Student: The target is a bacterial peptidylprolyl isomerase.

Target sequence: DAEKAPLTTENFVQYVKDGHYNGTVFHRVIKGFMIQGGGFEAGMSQKKTRATIQNEADNGLKNKKYSIAMARAMEPHSASAQLFINSSGNDFLNHSGKNVQGWGYAVF

Starting minibinder: LERQIERLTERVERLAEEYGAVEPPAARKLGPYADAPPSFSADPRELQRRMSELMSQLISLYLQRILREMNQ

The predicted pose of the binder on its target:
Amino acid sequence: DAEKAPLTTENFVQYVKDGHYNGTVFHRVIKGFMIQGGGFEAGMSQKKTRATIQNEADNGLKNKKYSIAMARAMEPHSASAQLFINSSGNDFLNHSGKNVQGWGYAVF
Amino acid sequence: LERQIERLTERVERLAEEYGAVEPPAARKLGPYADAPPSFSADPRELQRRMSELMSQLISLYLQRILREMNQ
């Protein structure tokens, strides 16, 4: 959703244009929760990334089943290339407040 | 488009299960943490090749969805 998540969407499209995801794998799978990928090549080498982006999870988009969102480190504004696809509705990942535990994960 | 996303997402989960490469449900407490270790190692190479193919297919579908939404 480029209107509600413009920075996140632009970041994703740029990584696609750069060929970043070519050869990467879904390296972390939790059945019934999500599948996560885009950070590791086959052979499990971690790929270089661009600068991190602002977390847009406060935009009202929800982590519903089959939505795509950005993985990130503990800091809310730390996503770069890793992403995940929700294999269930995961409301606990949604933005609930502007703090470390509540920022959530940006759907785009 | 949505049926294809669902089918491929389910295929990723089934593939990981086939190789015993899924994490238990309790691991969801870590969330989609970018520094979390992979669910499986560099072996087996066939698993990684198939996961790479599925990644490419799903990336393409989500890109198509984004482009369609921008044209609406």
């Amino acid at each position: 959703d480029a209107e509600k998540a413009p920075l996140t969407t632009e970041n994703f499209v740029q990584y696609v244009k750069d060929g970043h995801y070519n050869g990467t794998v879904f390296h972390r799978v939790i059945k019934g929760f999500m599948i996560q990928g885009g950070g590791f090549e086959a052979g499990m080498s971690q790929k270089k990334t661009r600068a991190t982006i602002q977390n847009e999870a406060d935009n009202g988009l929800k982590n519903k089943k089959y939505s795509i969102a950005m993985a990130r480190a503990m800091e809310p504004h730390s996503a770069s290339a890793q992403l995940f696809i929700n294999s269930s509705g995961n409301d606990f990942l949604n933005h609930s407040g502007k703090n470390v535990q509540g920022w959530g994960y940006a759907v785009f | 488009l949505e049926r294809q996303i669902e089918r491929l997402t389910e295929r990723v989960e089934r593939l990981a299960e086939e190789y015993g490469a899924v994490e238990p449900p309790a691991a969801r407490k870590l969330g989609p943490y970018a520094d979390a270790p992979p669910s499986f190692s560099a072996d087996p190479r066939e698993l990684q090749r198939r996961m790479s193919e599925l990644m490419s297919q799903l990336i393409s579908l989500y890109l198509q969805r984004i482009l369609r939404e921008m044209n609406q």

Tutor: The structures are computed, and every verdict on binding is a prediction drawn from them, not a measurement.

Student: What does Val12Thr/Ile59Val do to the binder? Val12 touches target Phe26 and Ile35, while Ile59 meets target Phe12, Val16 and Tyr21.

Tutor: Predicted binding is about the same, so the starting design remains the reference, the best so far and the base for new variants. Thr12 keeps valine's partners, probably through its similar shape. The shorter Val59 loses target Val16.

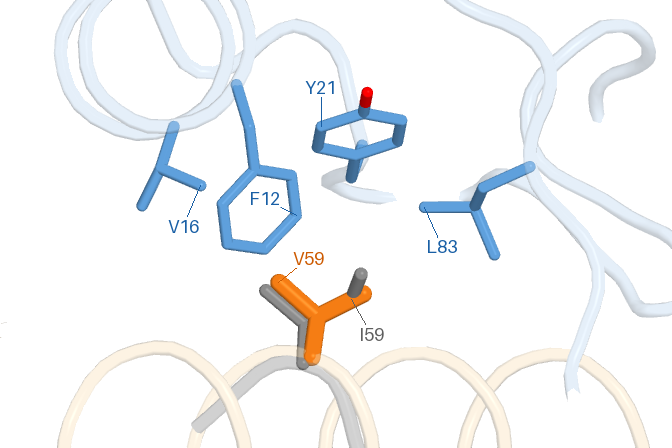
Ile59Val by target Phe12, Val16 and Tyr21, with the old side chain gray, the new one orange and target residues blue. Here and below, any dashes link polar atoms that lie close in one sampled model; the discussion ignores those that don't recur across predictions.

Student: And Thr9Ile/Pro32Met? Thr9 touches target Ile35 and Tyr66; Pro32, in a loop, lies against target Phe84, Leu93 and Tyr105.

Tutor: The predicted effect is neutral. Ile9 adds target Ile85, and Met32 trades target Leu93 for Phe33, Met34 and Ala71. Losses elsewhere, including binder Glu10's hydrogen bond to target Tyr66, may offset that packing.

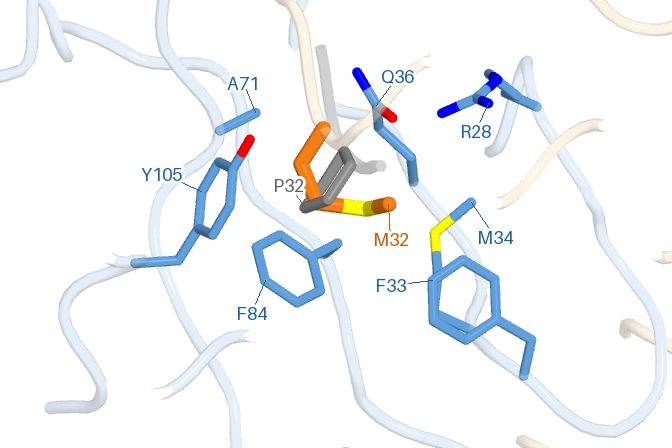
Pro32Met among target Phe33, Met34, Phe84 and Tyr105.

Student: What about Ala27Ile/Ile66Arg? Ala27 contacts target Arg28 and Ile30; Ile66 meets target Thr9, Phe12 and Phe108.

Tutor: Little changes in predicted binding. Ile27 loses a backbone hydrogen bond to target Arg28. Arg66 gives up its packing but bonds to the backbone of target Phe108, perhaps compensating.

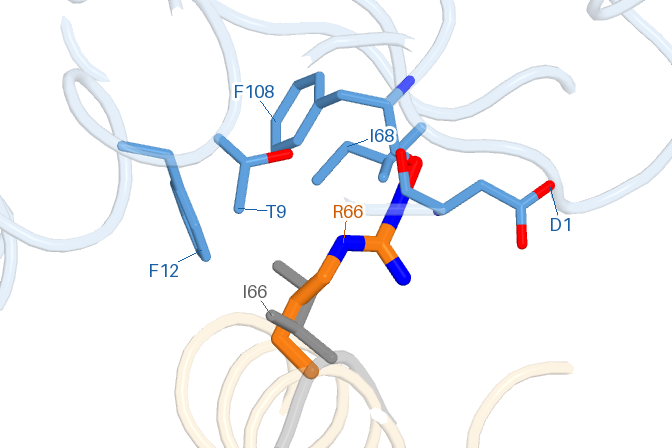
Ile66Arg near target Thr9, Phe12 and Phe108.

Student: How does Tyr33Arg/Phe40Tyr/Ser52Ala fare? Tyr33 touches target Ala73 and Met74, Phe40 meets target Phe26, His27 and Met44, and Ser52 bonds to target Thr24's backbone.

Tutor: It is predicted to bind better and becomes the reference. Arg33 keeps tyrosine's contacts, Tyr40 adds a hydrogen bond to target Phe26's backbone, and Ala52 swaps its bond for contact with target Gly23. The new hydroxyl may anchor the loop, but no substitution is isolated.

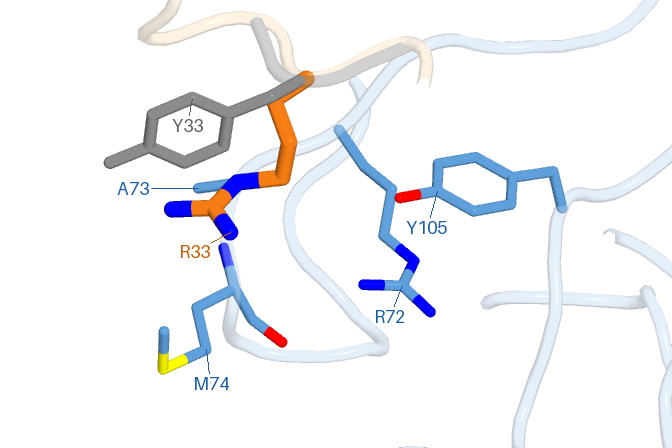
Tyr33Arg beside target Arg72, Ala73 and Met74.

Student: And Arg28Met/Leu54Met/Leu63Val? Binder Arg28 rests on target Phe33 and Phe92, while both leucines only graze the target.

Tutor: The computed result is about level. Met28 keeps both aromatic partners, suggesting that chain length matters more than charge there. Met54 stays peripheral, and Val63 settles against target Phe12 and Val16.

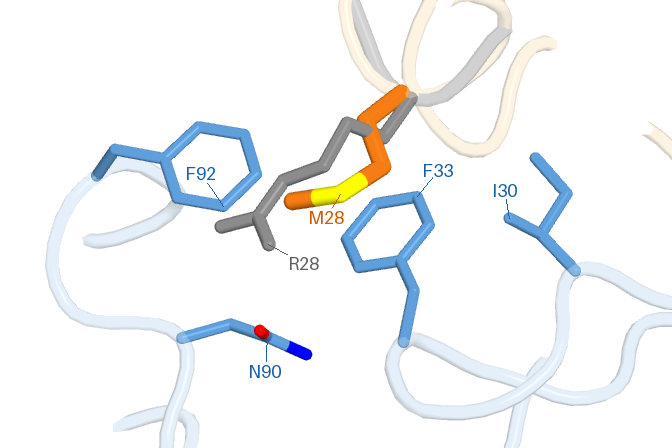
Arg28Met beside target Phe33 and Phe92.

Student: What of Glu23Trp/Ser41Leu? Glu23 has a salt bridge to target Arg28 and a backbone hydrogen bond with target Val29; Ser41 brushes target Met44.

Tutor: The modelled interface deteriorates. Trp23 touches only target Ile30, and Leu41 finds no lasting partner. Losing the charge pair and backbone bond is the likely cost.

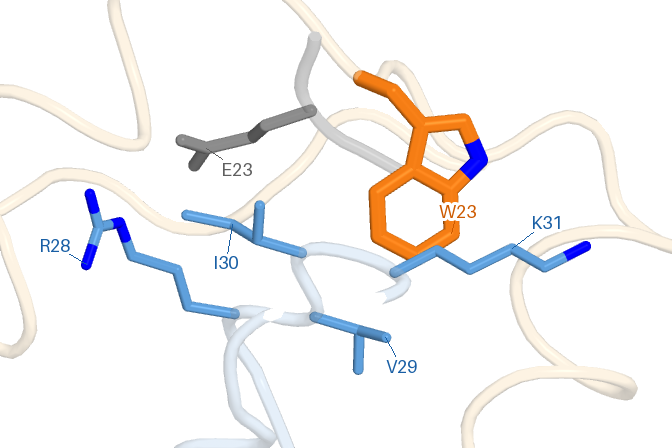
Glu23Trp near target Arg28, Val29 and Ile30.

Student: And Glu23Ala/Ala34Ser/Pro38Glu? Besides Glu23, this changes Ala34, against target Ala71, Arg72 and Gln82, and Pro38, against target His27, Phe40 and Met44.

Tutor: It is a predicted loss. The salt bridge disappears, Ser34 shifts to target Phe33, and Glu38 makes no stable contact. A carboxylate probably suits proline's largely nonpolar patch poorly, though any of these changes could contribute.

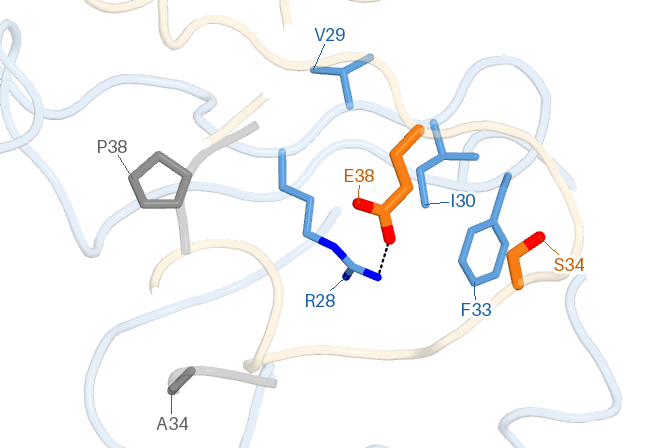
Ala34Ser/Pro38Glu, with the old binder overlaid on the new pose, near target Arg28, Val29, Ile30 and Phe33.

Student: What about Ala27Ile/Tyr40Phe? Ala27's backbone bonds to target Arg28, and Tyr40 bonds to target Phe26.

Tutor: This is computed to be unfavorable. Both bonds vanish, although binder Phe40 retains the ring's packing. Ala27Ile appeared earlier in a neutral variant, which points toward the missing hydroxyl without proving it responsible.

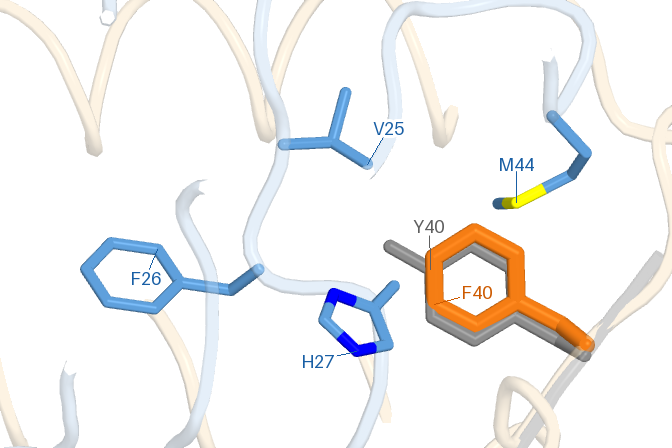
Tyr40Phe against target Phe26, His27 and Met44.

Student: And Leu54Ile/Ile66Val? Leu54 skims target Phe26; Ile66 sits against target Thr9, Phe12 and Phe108.

Tutor: The predicted effect is negative. Ile54 remains marginal, and Val66 no longer reaches target Phe108. That reach may matter, since the tolerated Arg66 also contacted this residue.

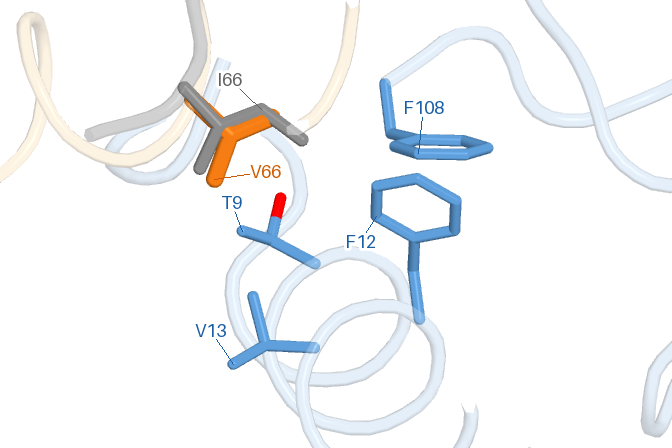
Ile66Val near target Thr9, Phe12 and Phe108.

Student: What about Glu6Arg/Ile59Val? Glu6 touches target Tyr66, and Ile59 now touches target Phe12 and Tyr21.

Tutor: The modelled interface improves, making this the reference. Both positions keep their partners, so contacts don't explain why. Ile59Val was previously part of a neutral variant, hinting at Arg6, but the background differs.

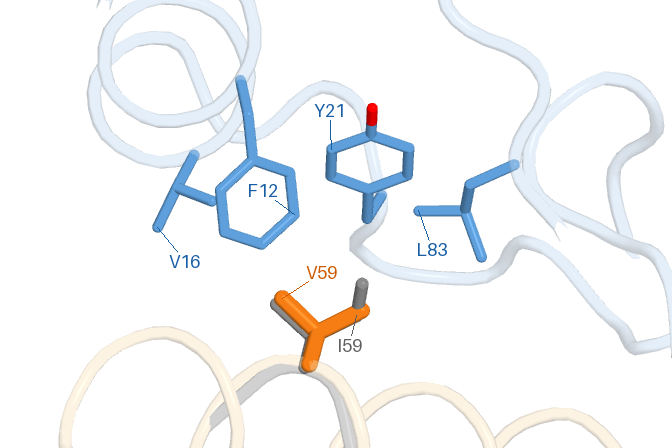
Ile59Val beside target Phe12, Val16 and Tyr21.

Student: How about Thr9Trp/Leu58Phe? Thr9 meets target Ile35 and Tyr66; Leu58 meets target Phe26 and Ile85.

Tutor: It is predicted to bind far worse. Both rings gain contacts, but binder Glu10 and Glu13 lose hydrogen bonds to target Tyr66 and Gly32, respectively. The added bulk may displace the first helix.

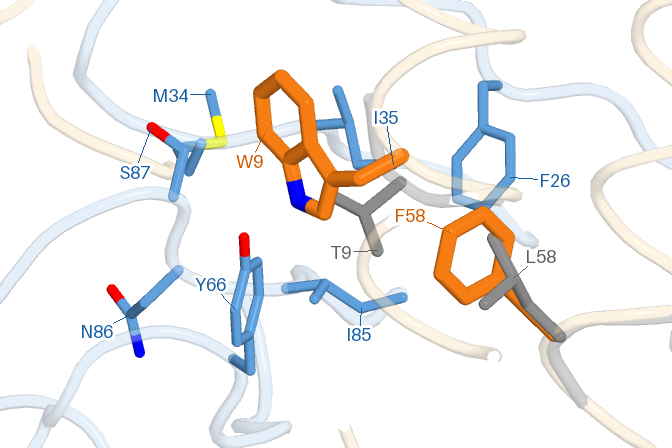
Thr9Trp/Leu58Phe among target Phe26, Ile35, Tyr66 and Ile85.

Student: And Leu63Phe/Glu69Thr? Leu63 lightly touches target Phe12, Val13 and Val16; Glu69 grazes target Asp1.

Tutor: That gives a predicted loss. Phe63 rests on target Val13 and Val16, while Thr69 loses touch with the target. These contacts offer no clear explanation.

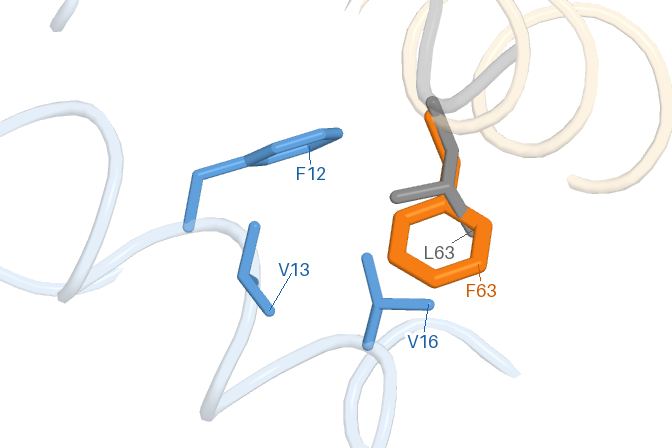
Leu63Phe by target Phe12, Val13 and Val16.

Student: What does Glu10Arg/Ala52Gly/Val59Pro do? Glu10 bonds to target Tyr66, Ala52 touches target Gly23, and Val59 meets target Phe12 and Tyr21.

Tutor: Predicted binding hardly moves. Arg10 and Pro59 preserve those contacts, while Gly52 loosens. Glycine and proline usually destabilize helices, so this tolerance deserves caution.

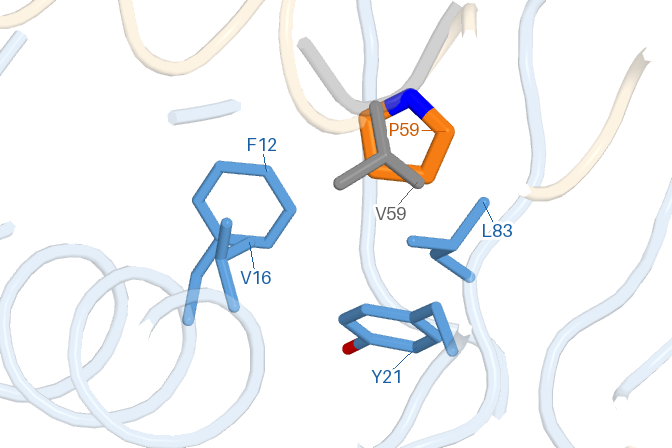
Val59Pro near target Phe12 and Tyr21.

Student: And Glu13Asp/Ala34Ile? Glu13 touches target Lys31 and bonds to target Gly32 and Ser87; Ala34's backbone bonds to target Arg72 and Gln82.

Tutor: The computed effect is neutral. The shorter Asp13 loses its bonds, and Ile34 keeps only the one to target Arg72. Its added packing against target Ala73 and Gln82 may help compensate.

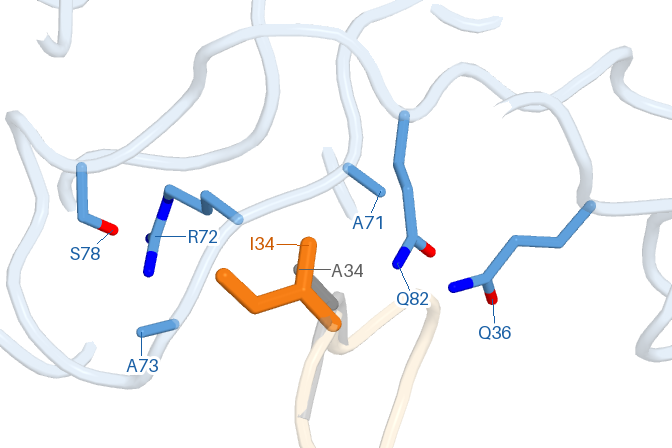
Ala34Ile among target Ala71, Arg72, Ala73 and Gln82.

Student: What of Arg6Leu/Ala16Asp/Val22Glu? Arg6 lies on target Tyr66, and Ala16 on target Val29, which Val22 just brushes.

Tutor: The predicted loss is large. Leu6 and Asp16 keep their partners, Glu22 has none, and binder Glu23 loses its salt bridge. Pressing a charge from position 16 against nonpolar target Val29 is one plausible cause.

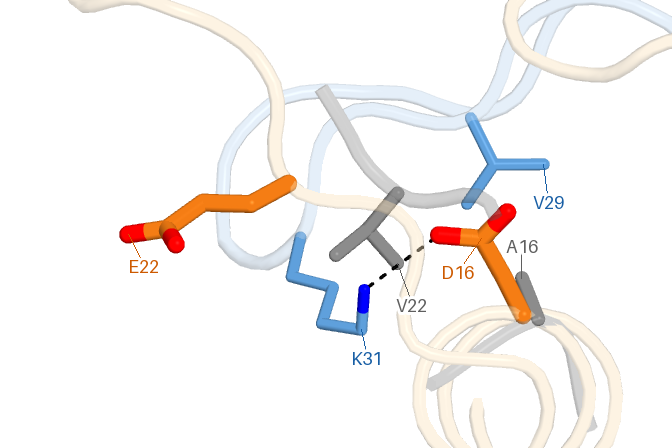
Ala16Asp/Val22Glu near target Val29 and Lys31.

Student: And Glu13Trp/Ala52Asn? Glu13 bonds to target Gly32 and Ser87, and Ala52 touches target Gly23.

Tutor: This variant is predicted to bind worse. Trp13 lies against target Val29 and Lys31 without those bonds, and binder Glu10's bond goes too. Asn52 gains one to target Thr24, apparently too little to compensate.

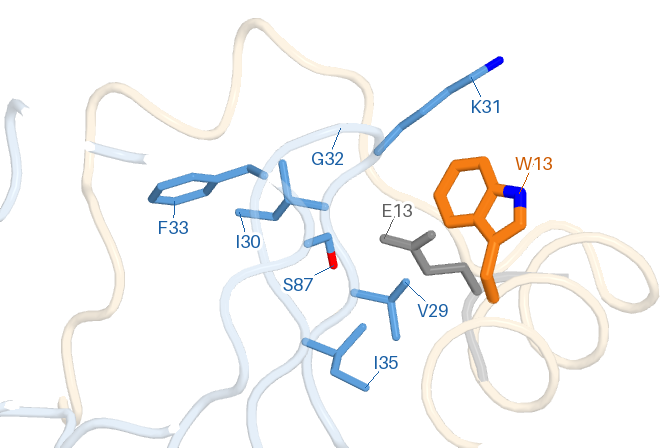
Glu13Trp among target Val29, Lys31, Gly32 and Ser87.

Student: How does Val12Thr/Val22Asp fare? Val12 contacts target Phe26 and Ile35; Val22 skims target Val29.

Tutor: It brings a predicted gain and becomes the reference. Thr12 keeps its partners, and Asp22 sits against target Val29. Binder Leu54 and Met55 gain packing, but they did so in neutral variants too, leaving the cause unclear.

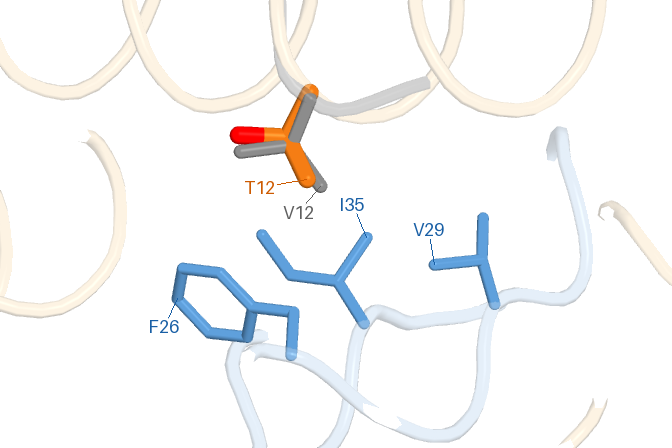
Val12Thr beside target Phe26, Val29 and Ile35.

Student: What about Glu23Tyr/Leu58Phe? Glu23 pairs with target Arg28, and Leu58 touches target Phe26 and Ile85.

Tutor: The pair is computed to be unfavorable. Tyr23 keeps the backbone bond to target Val29 but cannot form the salt bridge. Phe58 adds target Ile68 and Leu83, while binder Glu10 and Tyr62 lose bonds to target Tyr66. Lost charge and crowding may both contribute.

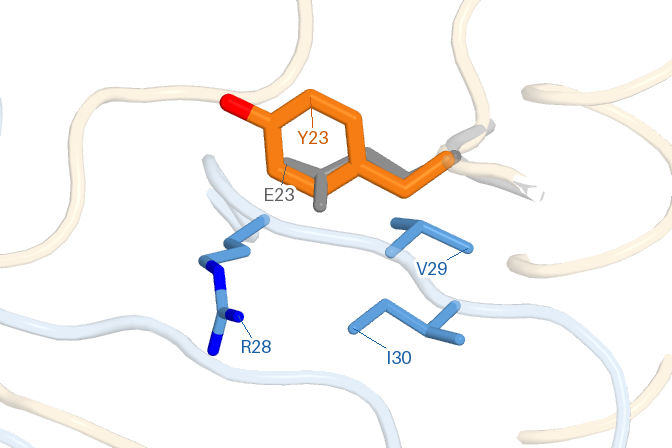
Glu23Tyr by target Arg28, Val29 and Ile30.

Student: And Glu17Asp/Pro32Gln? Glu17 lies along target Lys31 in a salt bridge; Pro32 nestles against target Phe84, Leu93 and Tyr105.

Tutor: The modelled interface deteriorates sharply. Asp17 keeps the bridge but loses the packing. Gln32 adds contacts, including target Phe33 and Met34, yet burying its polar amide may be costly where nonpolar methionine was tolerated.

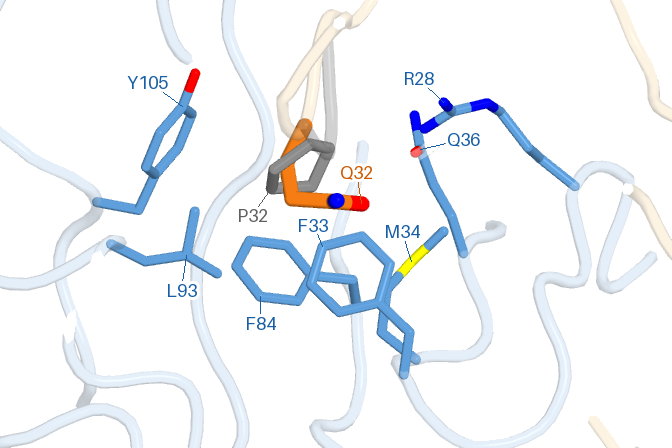
Pro32Gln among target Phe33, Met34, Phe84, Leu93 and Tyr105.

Student: Which design comes out best overall?

Tutor: The one carrying Glu6Arg/Val12Thr/Val22Asp/Tyr33Arg/Phe40Tyr/Ser52Ala/Ile59Val, which is predicted to bind far better than the start.

Final sequence: LERQIRRLTERTERLAEEYGADEPPAARKLGPRADAPPSYSADPRELQRRMAELMSQLVSLYLQRILREMNQ

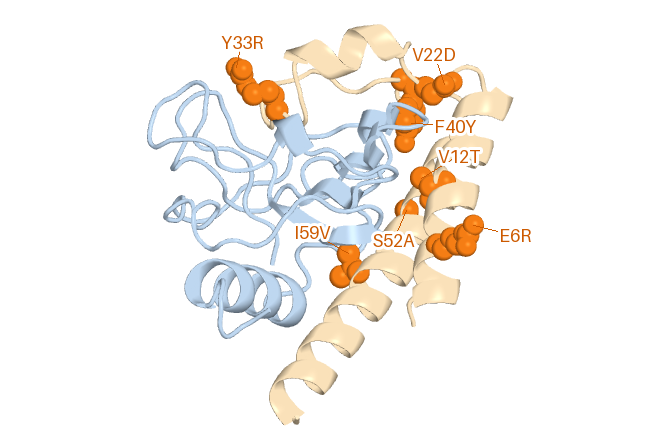
The final complex, with the target pale blue, the binder pale orange and side chains that differ from the start as orange spheres.

Student: So what does this target want from a binder?

Tutor: In the binder's loops, the predictions favor glutamate at 23 for target Arg28, tyrosine at 40 for target Phe26's backbone, and nonpolar residues such as proline at 32 and 38. Along the third helix they favor hydrophobic packing from Met55, Leu58, Val59, Tyr62 and Ile66, with position 66 long enough to reach target Phe108. On the first helix, the favored design has arginine at 6, compact residues at 9, 12 and 16, and polar contacts from 10, 13 and 17.

Because substitutions came in groups, individual roles remain inferences. Still, the predictions argue against aromatic rings at binder positions 9, 13, 23 and 58, acids at 16 and 38, and glutamine at 32. Extra contacts bring no reliable predicted gain, especially when existing hydrogen bonds are lost.